# An antibody Fv against YcgZ, one mutation at a time

## The starting design

The starting design is an antibody Fv modelled against a largely helical surface of YcgZ, a two-component-system connector protein from Erwinia.

Target sequence: MRQDNFDTQTADMSLYFGAHDAAVPSHQETLGEVVMEILKSGMTVNRQSICAKLLSRLADVSEPDLEKHHHELIAMLFGRES

Starting design: VH: QVQLQESGPGLVKPSETLSLTCTVSGFSISRSIWHWVRQAPGKGLEWLGVITSGGHALYNTPFTSRLTISVDTSKNQFSLKLSSVTAADTAVYYCARASSGELDHWGQGTLVTVSS VL: EIVLTQSPDFQSVTPKEKVTITCRASQSVGSDLHWYQQKPDQSPKLLIKHASTLVSGIPSRFSGSGSGTDFTLTINSLEAEDAATYYCQQTQSIDYTFGQGTKLEIK

Folding the sequences together gives this model.
Amino acid sequence: MRQDNFDTQTADMSLYFGAHDAAVPSHQETLGEVVMEILKSGMTVNRQSICAKLLSRLADVSEPDLEKHHHELIAMLFGRES
Amino acid sequence: QVQLQESGPGLVKPSETLSLTCTVSGFSISRSIWHWVRQAPGKGLEWLGVITSGGHALYNTPFTSRLTISVDTSKNQFSLKLSSVTAADTAVYYCARASSGELDHWGQGTLVTVSS
Amino acid sequence: EIVLTQSPDFQSVTPKEKVTITCRASQSVGSDLHWYQQKPDQSPKLLIKHASTLVSGIPSRFSGSGSGTDFTLTINSLEAEDAATYYCQQTQSIDYTFGQGTKLEIK
Repeated sequence: MRQDNFDTQTADMSLYFGAHDAAVPSHQETLGEVVMEILKSGMTVNRQSICAKLLSRLADVSEPDLEKHHHELIAMLFGRES
Repeated sequence: QVQLQESGPGLVKPSETLSLTCTVSGFSISRSIWHWVRQAPGKGLEWLGVITSGGHALYNTPFTSRLTISVDTSKNQFSLKLSSVTAADTAVYYCARASSGELDHWGQGTLVTVSS
Repeated sequence: EIVLTQSPDFQSVTPKEKVTITCRASQSVGSDLHWYQQKPDQSPKLLIKHASTLVSGIPSRFSGSGSGTDFTLTINSLEAEDAATYYCQQTQSIDYTFGQGTKLEIK
């Protein structure tokens, strides 16, 4: 039990910085989740459906590191900025 | 409570650029996803495009060469520019906020007429 | 592009009766289908999100059903103020698209 939780000393400061990195999934993990969600719903997986799902997720995100994460994915997929 | 309001010239000459601004109040523009939709007189709704607070825009395919959507977070505004307009671009233009894709808040709409 | 086809285009209806409007997608949109009401000279108003979820503040006589390609908006006991044009919209895929609209008038 206790070993499944974060340490509360110097590790807390390290986990603070690492938690931002560790709490944010990799781009591969998020894209995998999105693709599986689309496939499980019987829908077509393509650039258009992946981006629509990412936009839907971004609208619900309030944590700044997760916002940045989703912006990075959108930028890689669509490329056109205003 | 969230309010959106379109503003800009109601009359634009053919071949010129249509320019509109949506001012958002009661909500931070950085916290959501923002859309433009239009409706020609007597016709249905047509999705134009979307912008994130980070400035990444996607445009409905027929408009990709003429449409630019931009965001100014310091003014809590986002904008639309449509170049090379014709009479076919005469419409009521709406700005809207997306939740999980659905558009849950709409501006009042502004009629833009393209005429000589 | 995902085309949404609504039926009927137009319906003249009697108050208190049940009204059914359909939306058919050219390919599966899962549950990423939403319904809007637009009264004359007003902006659209979201009624139903994600196929079947009633939006807070919308009267319970409105309901939505369906998934995949076939969706239905139902008004269980029509009231005079429900005279409007109704649109479905899909958000499963860019470009987002709307149905052509269904206009309801009161007899």

Residues are numbered sequentially along each chain. Those marked heavy or light belong to the antibody, and all others to the target. The structures and binding outcomes are computed predictions that no experiment has checked.

At the centre, heavy Ile33 rests against target Leu58 and Ala59, while heavy Thr52 meets Leu58 and hydrogen-bonds to His71. Further along CDR-H2, heavy His56 lies against Ala75, and heavy Leu58 against Cys51 and Phe78. This loop and the neighbouring framework also hold the target's tail at Arg80 and Ser82. In CDR-H3, heavy Ser100 hydrogen-bonds to Ser56 and Asp60.

Light Asp32 forms a salt bridge with target Lys53, light Gln92 touches Met43, and light Ile94 sits against Gln48 and Ala52.

## The central patch and its rim

Problem: What happens when heavy S53G removes a hydroxyl-bearing side chain from CDR-H2?

Solution: The mutation is predicted to be harmless, and the starting design remains the current lead. Heavy Ser53 only grazes target His71, so little is lost when glycine makes no lasting contact.

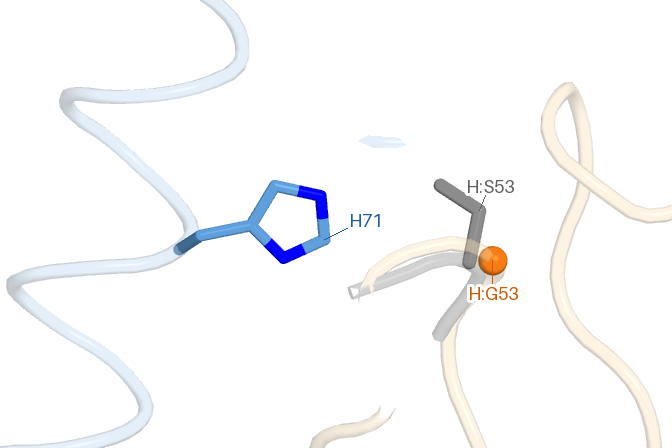
Heavy S53G beside target His71, with the old side chain in gray, the new one in orange and the target in blue. These views use one predicted model apiece and draw its polar contacts as dashes; the text counts only contacts that most of the models share.

Problem: How does light S93A, in CDR-L3, affect binding?

Solution: Predicted affinity holds level, so the mutation is not kept. Serine brushes target Asn46, Gln48, Ser49 and Ala52, whereas alanine settles against Gln48 and Ser49. Heavy His56 also gains contact with His71. The hydroxyl seems dispensable, but closer packing brings no clear advantage.

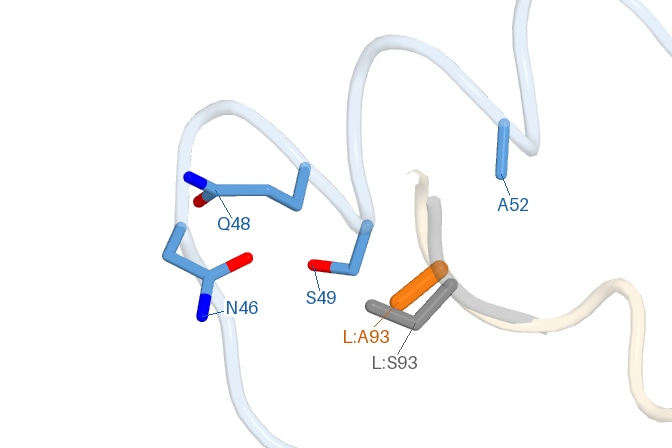
Light S93A with target Asn46, Gln48, Ser49 and Ala52.

Problem: What follows from heavy S30G in CDR-H1?

Solution: The modelled interface is about as good as before, and the current lead stands. Serine and glycine both barely reach target Glu67, which suggests a peripheral position.

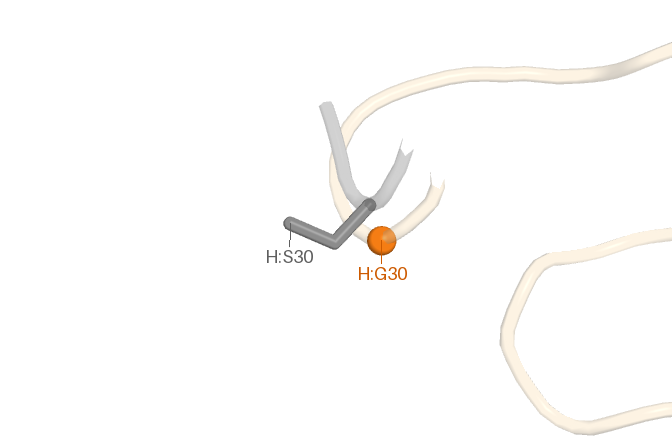
Heavy S30G, with no target residue near enough to be drawn.

Problem: Heavy I33V shortens a CDR-H1 side chain by one carbon. What is the effect?

Solution: It is predicted to improve binding, and this design becomes the current lead. Isoleucine contacts target Leu58 and Ala59, while valine keeps only Leu58 in this model. The backbone hydrogen bond from heavy Ser100 to Ser56 also disappears. These losses do not explain the gain, but a smaller hydrophobic side chain, still branched at its beta carbon, may fit more easily against the helix.

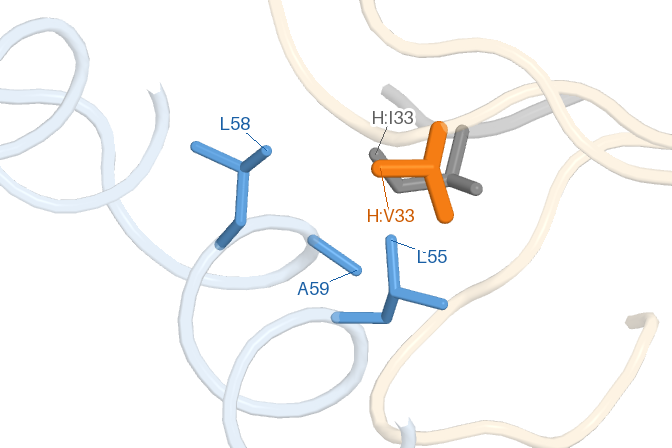
Heavy I33V with target Leu55, Leu58 and Ala59.

Problem: How does the current lead respond to heavy S53I in CDR-H2?

Solution: Predicted affinity decreases, so serine stays. Where serine skims target His71, isoleucine skims both Glu67 and His71 without packing firmly. Elsewhere, heavy Val33 gains contact with Ala59 and light Ile94 with Cys51, but heavy Ser99 loses a hydrogen bond to Asp60. Since glycine is tolerated, the likely difficulty is hydrophobic bulk in a polar spot.

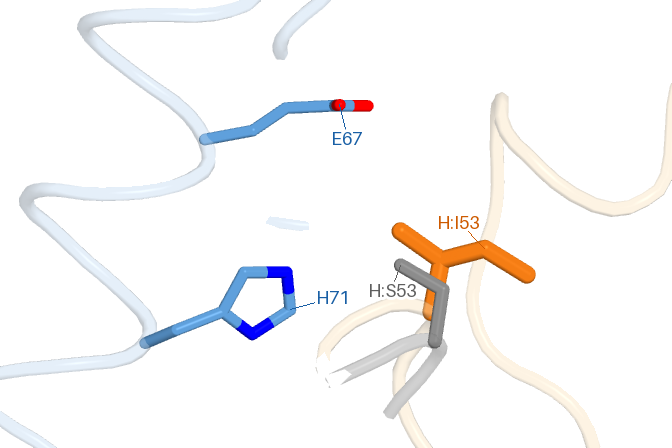
Heavy S53I with target Glu67 and His71.

## CDR-H3 and CDR-H1 around the target's helix ends

Problem: What does heavy G101S do in CDR-H3?

Solution: It is predicted to be helpful and joins heavy I33V in the current lead. Serine, like glycine, makes only glancing contact with target Ser56. Nearby, the backbone of heavy Ser100 now bonds to Asp60, replacing the earlier hydrogen bonds from heavy Ser99 and heavy Ser100. Serine is less flexible than glycine, so the benefit may come from the loop's shape.

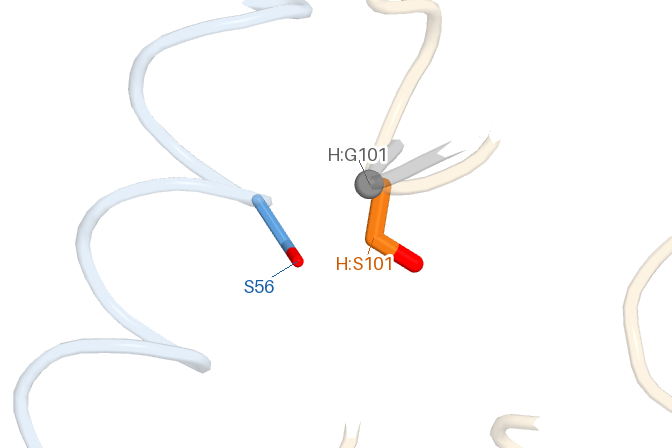
Heavy G101S with target Ser56.

Problem: Next door, heavy S100G makes the opposite exchange. How does it fare?

Solution: Predicted binding is essentially unchanged, and the mutation is set aside. Glycine preserves the hydrogen bond to target Asp60, which comes from the backbone and needs no side chain.

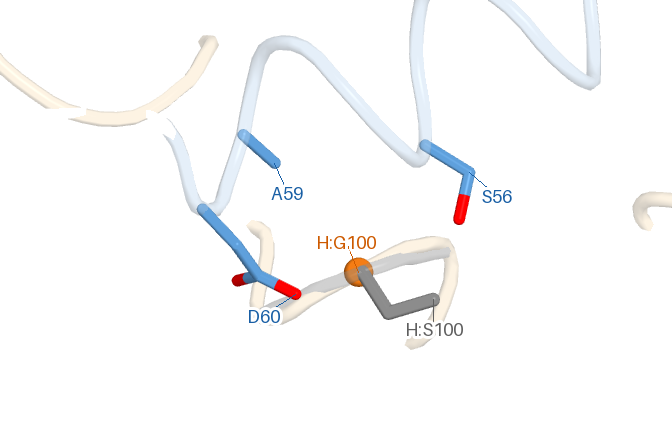
Heavy S100G with target Ser56, Ala59 and Asp60.

Problem: What comes of heavy R31K, which swaps one basic residue for another in CDR-H1?

Solution: The swap is predicted to be harmless, leaving the current lead in place. Lysine retains arginine's salt bridge with target Glu67 and trades packing against Ser62 for a hydrogen bond to that residue's backbone. Either positive side chain appears to serve.

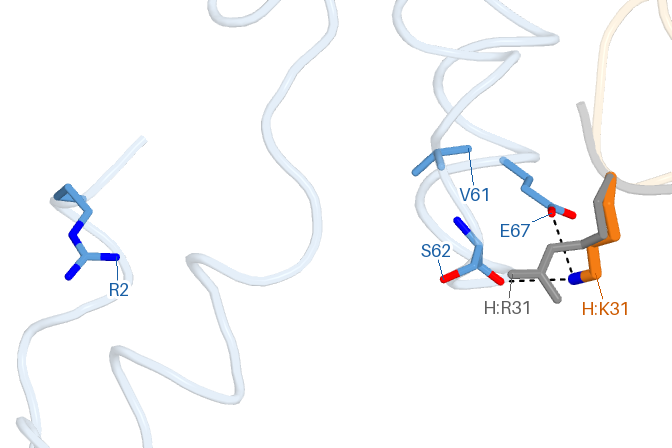
Heavy R31K with target Arg2, Val61, Ser62 and Glu67.

Problem: How does heavy V33L, in CDR-H1, change the design?

Solution: The modelled interface deteriorates sharply, and valine is retained. Leucine contacts target Leu55 and Ala59 instead of Leu58. Heavy Ser100 loses its bond to Asp60, and light Tyr96 its contact with Ala52, although CDR-H2 gains contacts with Glu67, Arg80 and Ser82. Leucine is longer than valine and branches further out than either valine or isoleucine, so it may shift how the antibody sits.

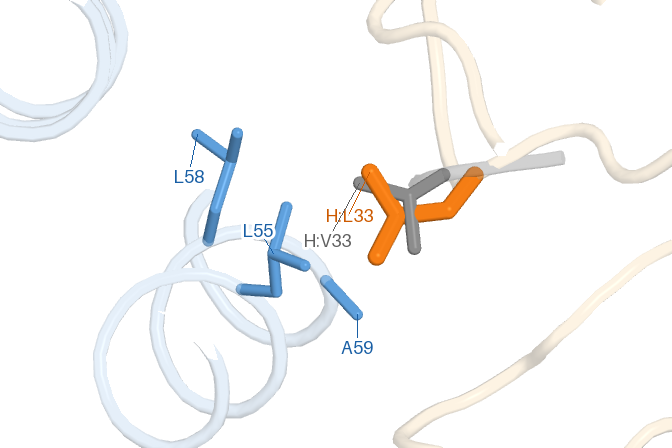
Heavy V33L with target Leu55, Leu58 and Ala59.

Problem: Heavy S30H puts a ring into CDR-H1. What is the result?

Solution: Predicted affinity stays about the same, and the current lead is unchanged. Histidine only brushes target Glu67, as serine and glycine do, so side-chain size seems to matter little here.

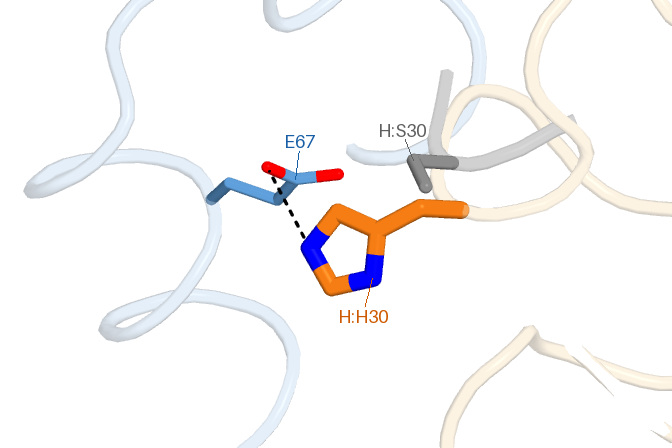
Heavy S30H with target Glu67.

Problem: What is the outcome of heavy S100H in CDR-H3?

Solution: It is predicted to be neutral and is not carried forward. Histidine keeps the backbone bond to target Asp60, adds a side-chain hydrogen bond to it, and lies against Ser56 and Asp60. The cost of taking polar groups out of water may offset these additions.

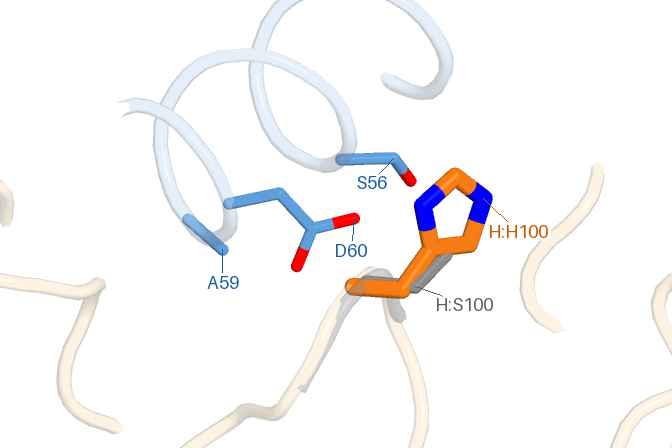
Heavy S100H with target Ser56, Ala59 and Asp60.

Problem: Heavy A98E brings a negative charge into CDR-H3. How does binding respond?

Solution: Predicted binding hardly moves, so alanine stays. Glutamate rests against target Ala59, which alanine scarcely reaches, and heavy Ser100 gains a hydrogen bond to Asp60. The new charge finds no salt-bridge partner on the target, which may limit its value.

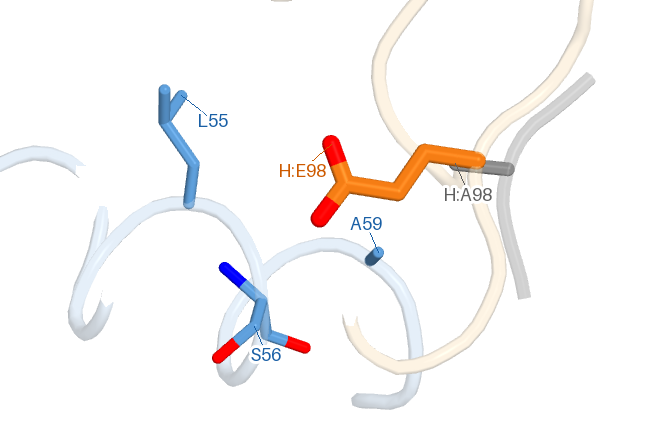
Heavy A98E with target Leu55, Ser56 and Ala59.

## The light-chain side

Problem: What happens when light Y96F removes a hydroxyl from CDR-L3?

Solution: This trial is predicted to be harmless but does not displace the current lead. Both rings sit against target Ala52, suggesting that the contact does not depend on the hydroxyl.

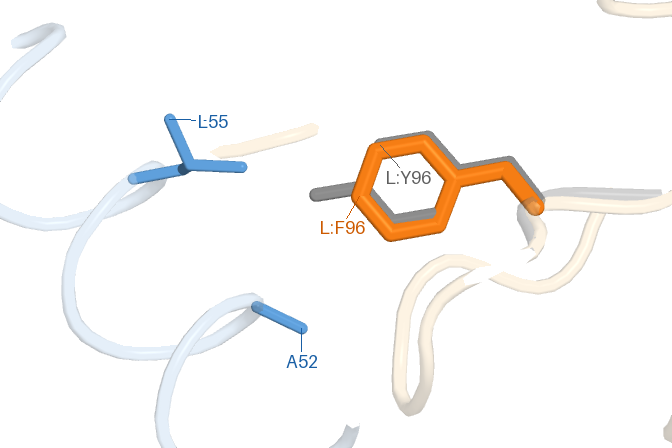
Light Y96F with target Ala52 and Leu55.

Problem: Light D32S takes a charge out of CDR-L1. What follows?

Solution: The modelled interface is of much the same quality, and aspartate is kept. The salt bridge to target Lys53 disappears, and serine makes no stable contact in its place. Water competes strongly for charged groups, which may be why this pair seems to contribute so little.

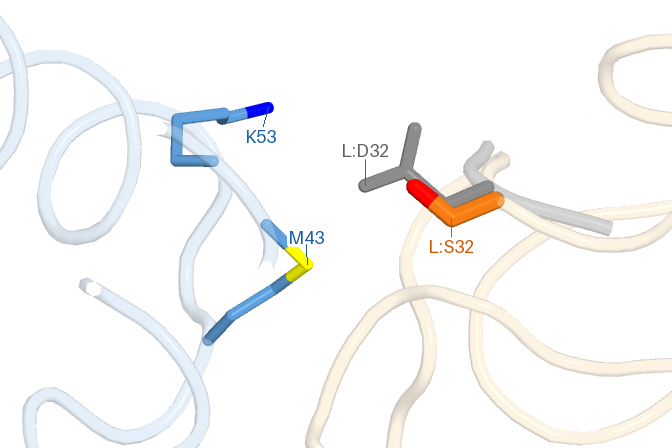
Light D32S with target Met43 and Lys53.

## CDR-H1 and CDR-H2 on the helical face

Problem: What is the effect of heavy S32V in CDR-H1?

Solution: It is predicted to impair binding and is dropped. Serine lightly touches target Leu58 and Ala59, whereas valine presses against Ala59, and light Tyr96 loses contact with Ala52. Added bulk may disturb the loop's fit, though the contacts do not settle the cause.

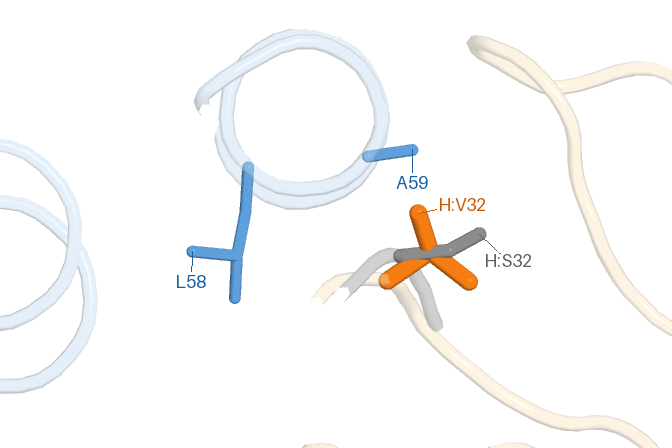
Heavy S32V with target Leu58 and Ala59.

Problem: How does the design fare with heavy H56L in CDR-H2?

Solution: Predicted affinity increases, and the mutation enters the current lead. Histidine contacts target Ile74 and Ala75, and leucine extends that footprint to His71 and Gly79. Heavy Ser53 gains a hydrogen bond to Glu67 and light Ile94 reaches Cys51 and Leu55, while light Tyr96 leaves Ala52. A nonpolar side chain probably suits this largely hydrophobic stretch better than a polar ring does.

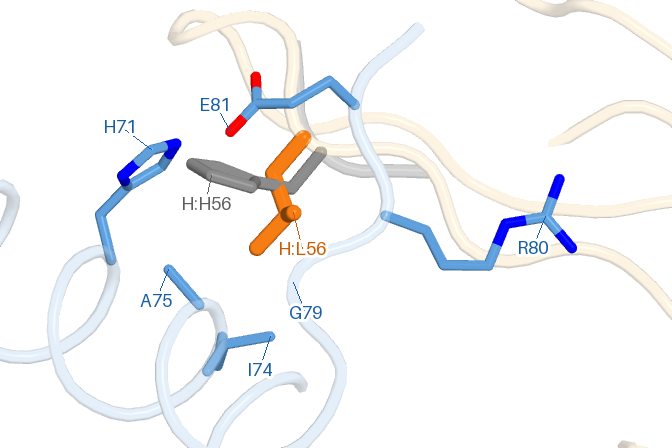
Heavy H56L with target His71, Ile74, Ala75, Gly79, Arg80 and Glu81.

Problem: Heavy V33W places an aromatic side chain in CDR-H1. What does it do?

Solution: It is predicted to diminish binding greatly, so valine remains. Tryptophan keeps valine's contacts with target Leu58 and Ala59 and adds Leu55, while heavy Leu58 gains Cys51. However, heavy Thr52 parts from target Leu58, heavy Leu56 from His71, and heavy Ser100 from Asp60. As with leucine, the extra bulk seems to come at the expense of surrounding contacts.

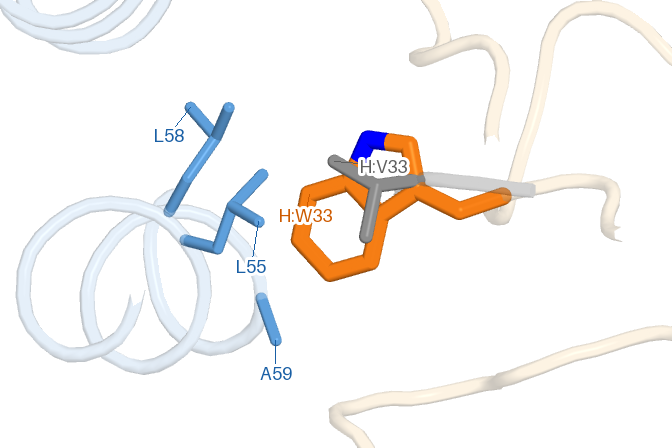
Heavy V33W with target Leu55, Leu58 and Ala59.

Problem: What happens when heavy L58D replaces a hydrophobic CDR-H2 residue with an acidic one?

Solution: The mutation is predicted to be harmless, and the current lead stands. Leucine lies against target Leu55 and Phe78, while aspartate keeps Phe78 and forms a salt bridge with Arg47. The backbone of heavy Gly54 bonds to His71 and light Tyr96 regains Ala52, but light Ile94 loses Leu55. The new interactions plausibly balance the lost hydrophobic packing.

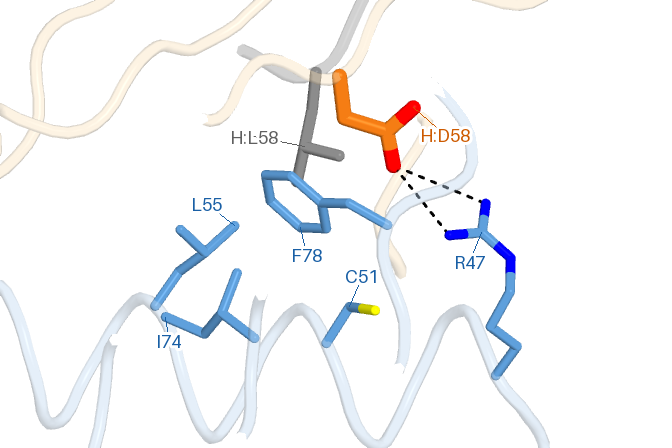
Heavy L58D with target Arg47, Cys51, Leu55, Ile74 and Phe78.

## The whole interface

The best design carries heavy I33V/H56L/G101S. Its interface is modelled with confidence and is predicted to be far better than that of the starting design.

Final design: VH: QVQLQESGPGLVKPSETLSLTCTVSGFSISRSVWHWVRQAPGKGLEWLGVITSGGLALYNTPFTSRLTISVDTSKNQFSLKLSSVTAADTAVYYCARASSSELDHWGQGTLVTVSS VL: EIVLTQSPDFQSVTPKEKVTITCRASQSVGSDLHWYQQKPDQSPKLLIKHASTLVSGIPSRFSGSGSGTDFTLTINSLEAEDAATYYCQQTQSIDYTFGQGTKLEIK

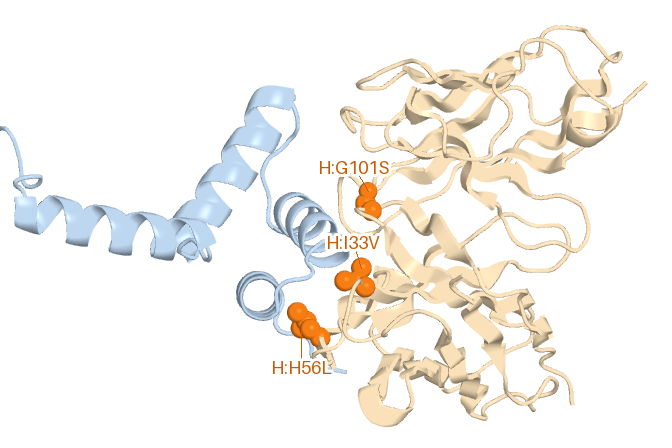
The final complex, with the target in pale blue, the antibody in pale orange and the side chains that differ from the start as orange spheres.

The predictions favor a binder that covers the hydrophobic faces of the target's helices without crowding them. Against target Leu58 and Ala59, heavy position 33 does best with compact, beta-branched valine. Isoleucine is less suitable, and leucine and tryptophan fall far behind valine. Against target His71, Ile74 and Ala75, heavy position 56 favors leucine over histidine. Heavy Val50, heavy Thr52 and light Ile94 add to the modelled packing, though no trial tests them.

Backbone hydrogen bonds surround this core, reaching target Gln48, Asp60, Arg80 and Ser82. Heavy position 100 keeps its bond to Asp60 with serine, glycine or histidine, while heavy position 101 favors serine over glycine, perhaps for the loop's shape. There is also latitude at heavy positions 30, 31, 58 and 98 and light positions 32, 93 and 96, at least for the residues tried.

The predictions argue against enlarging heavy Val33 and against putting branched hydrophobic residues in place of heavy Ser32 or heavy Ser53. On this surface, they favor a side chain that fits its site over one that simply touches more of the target.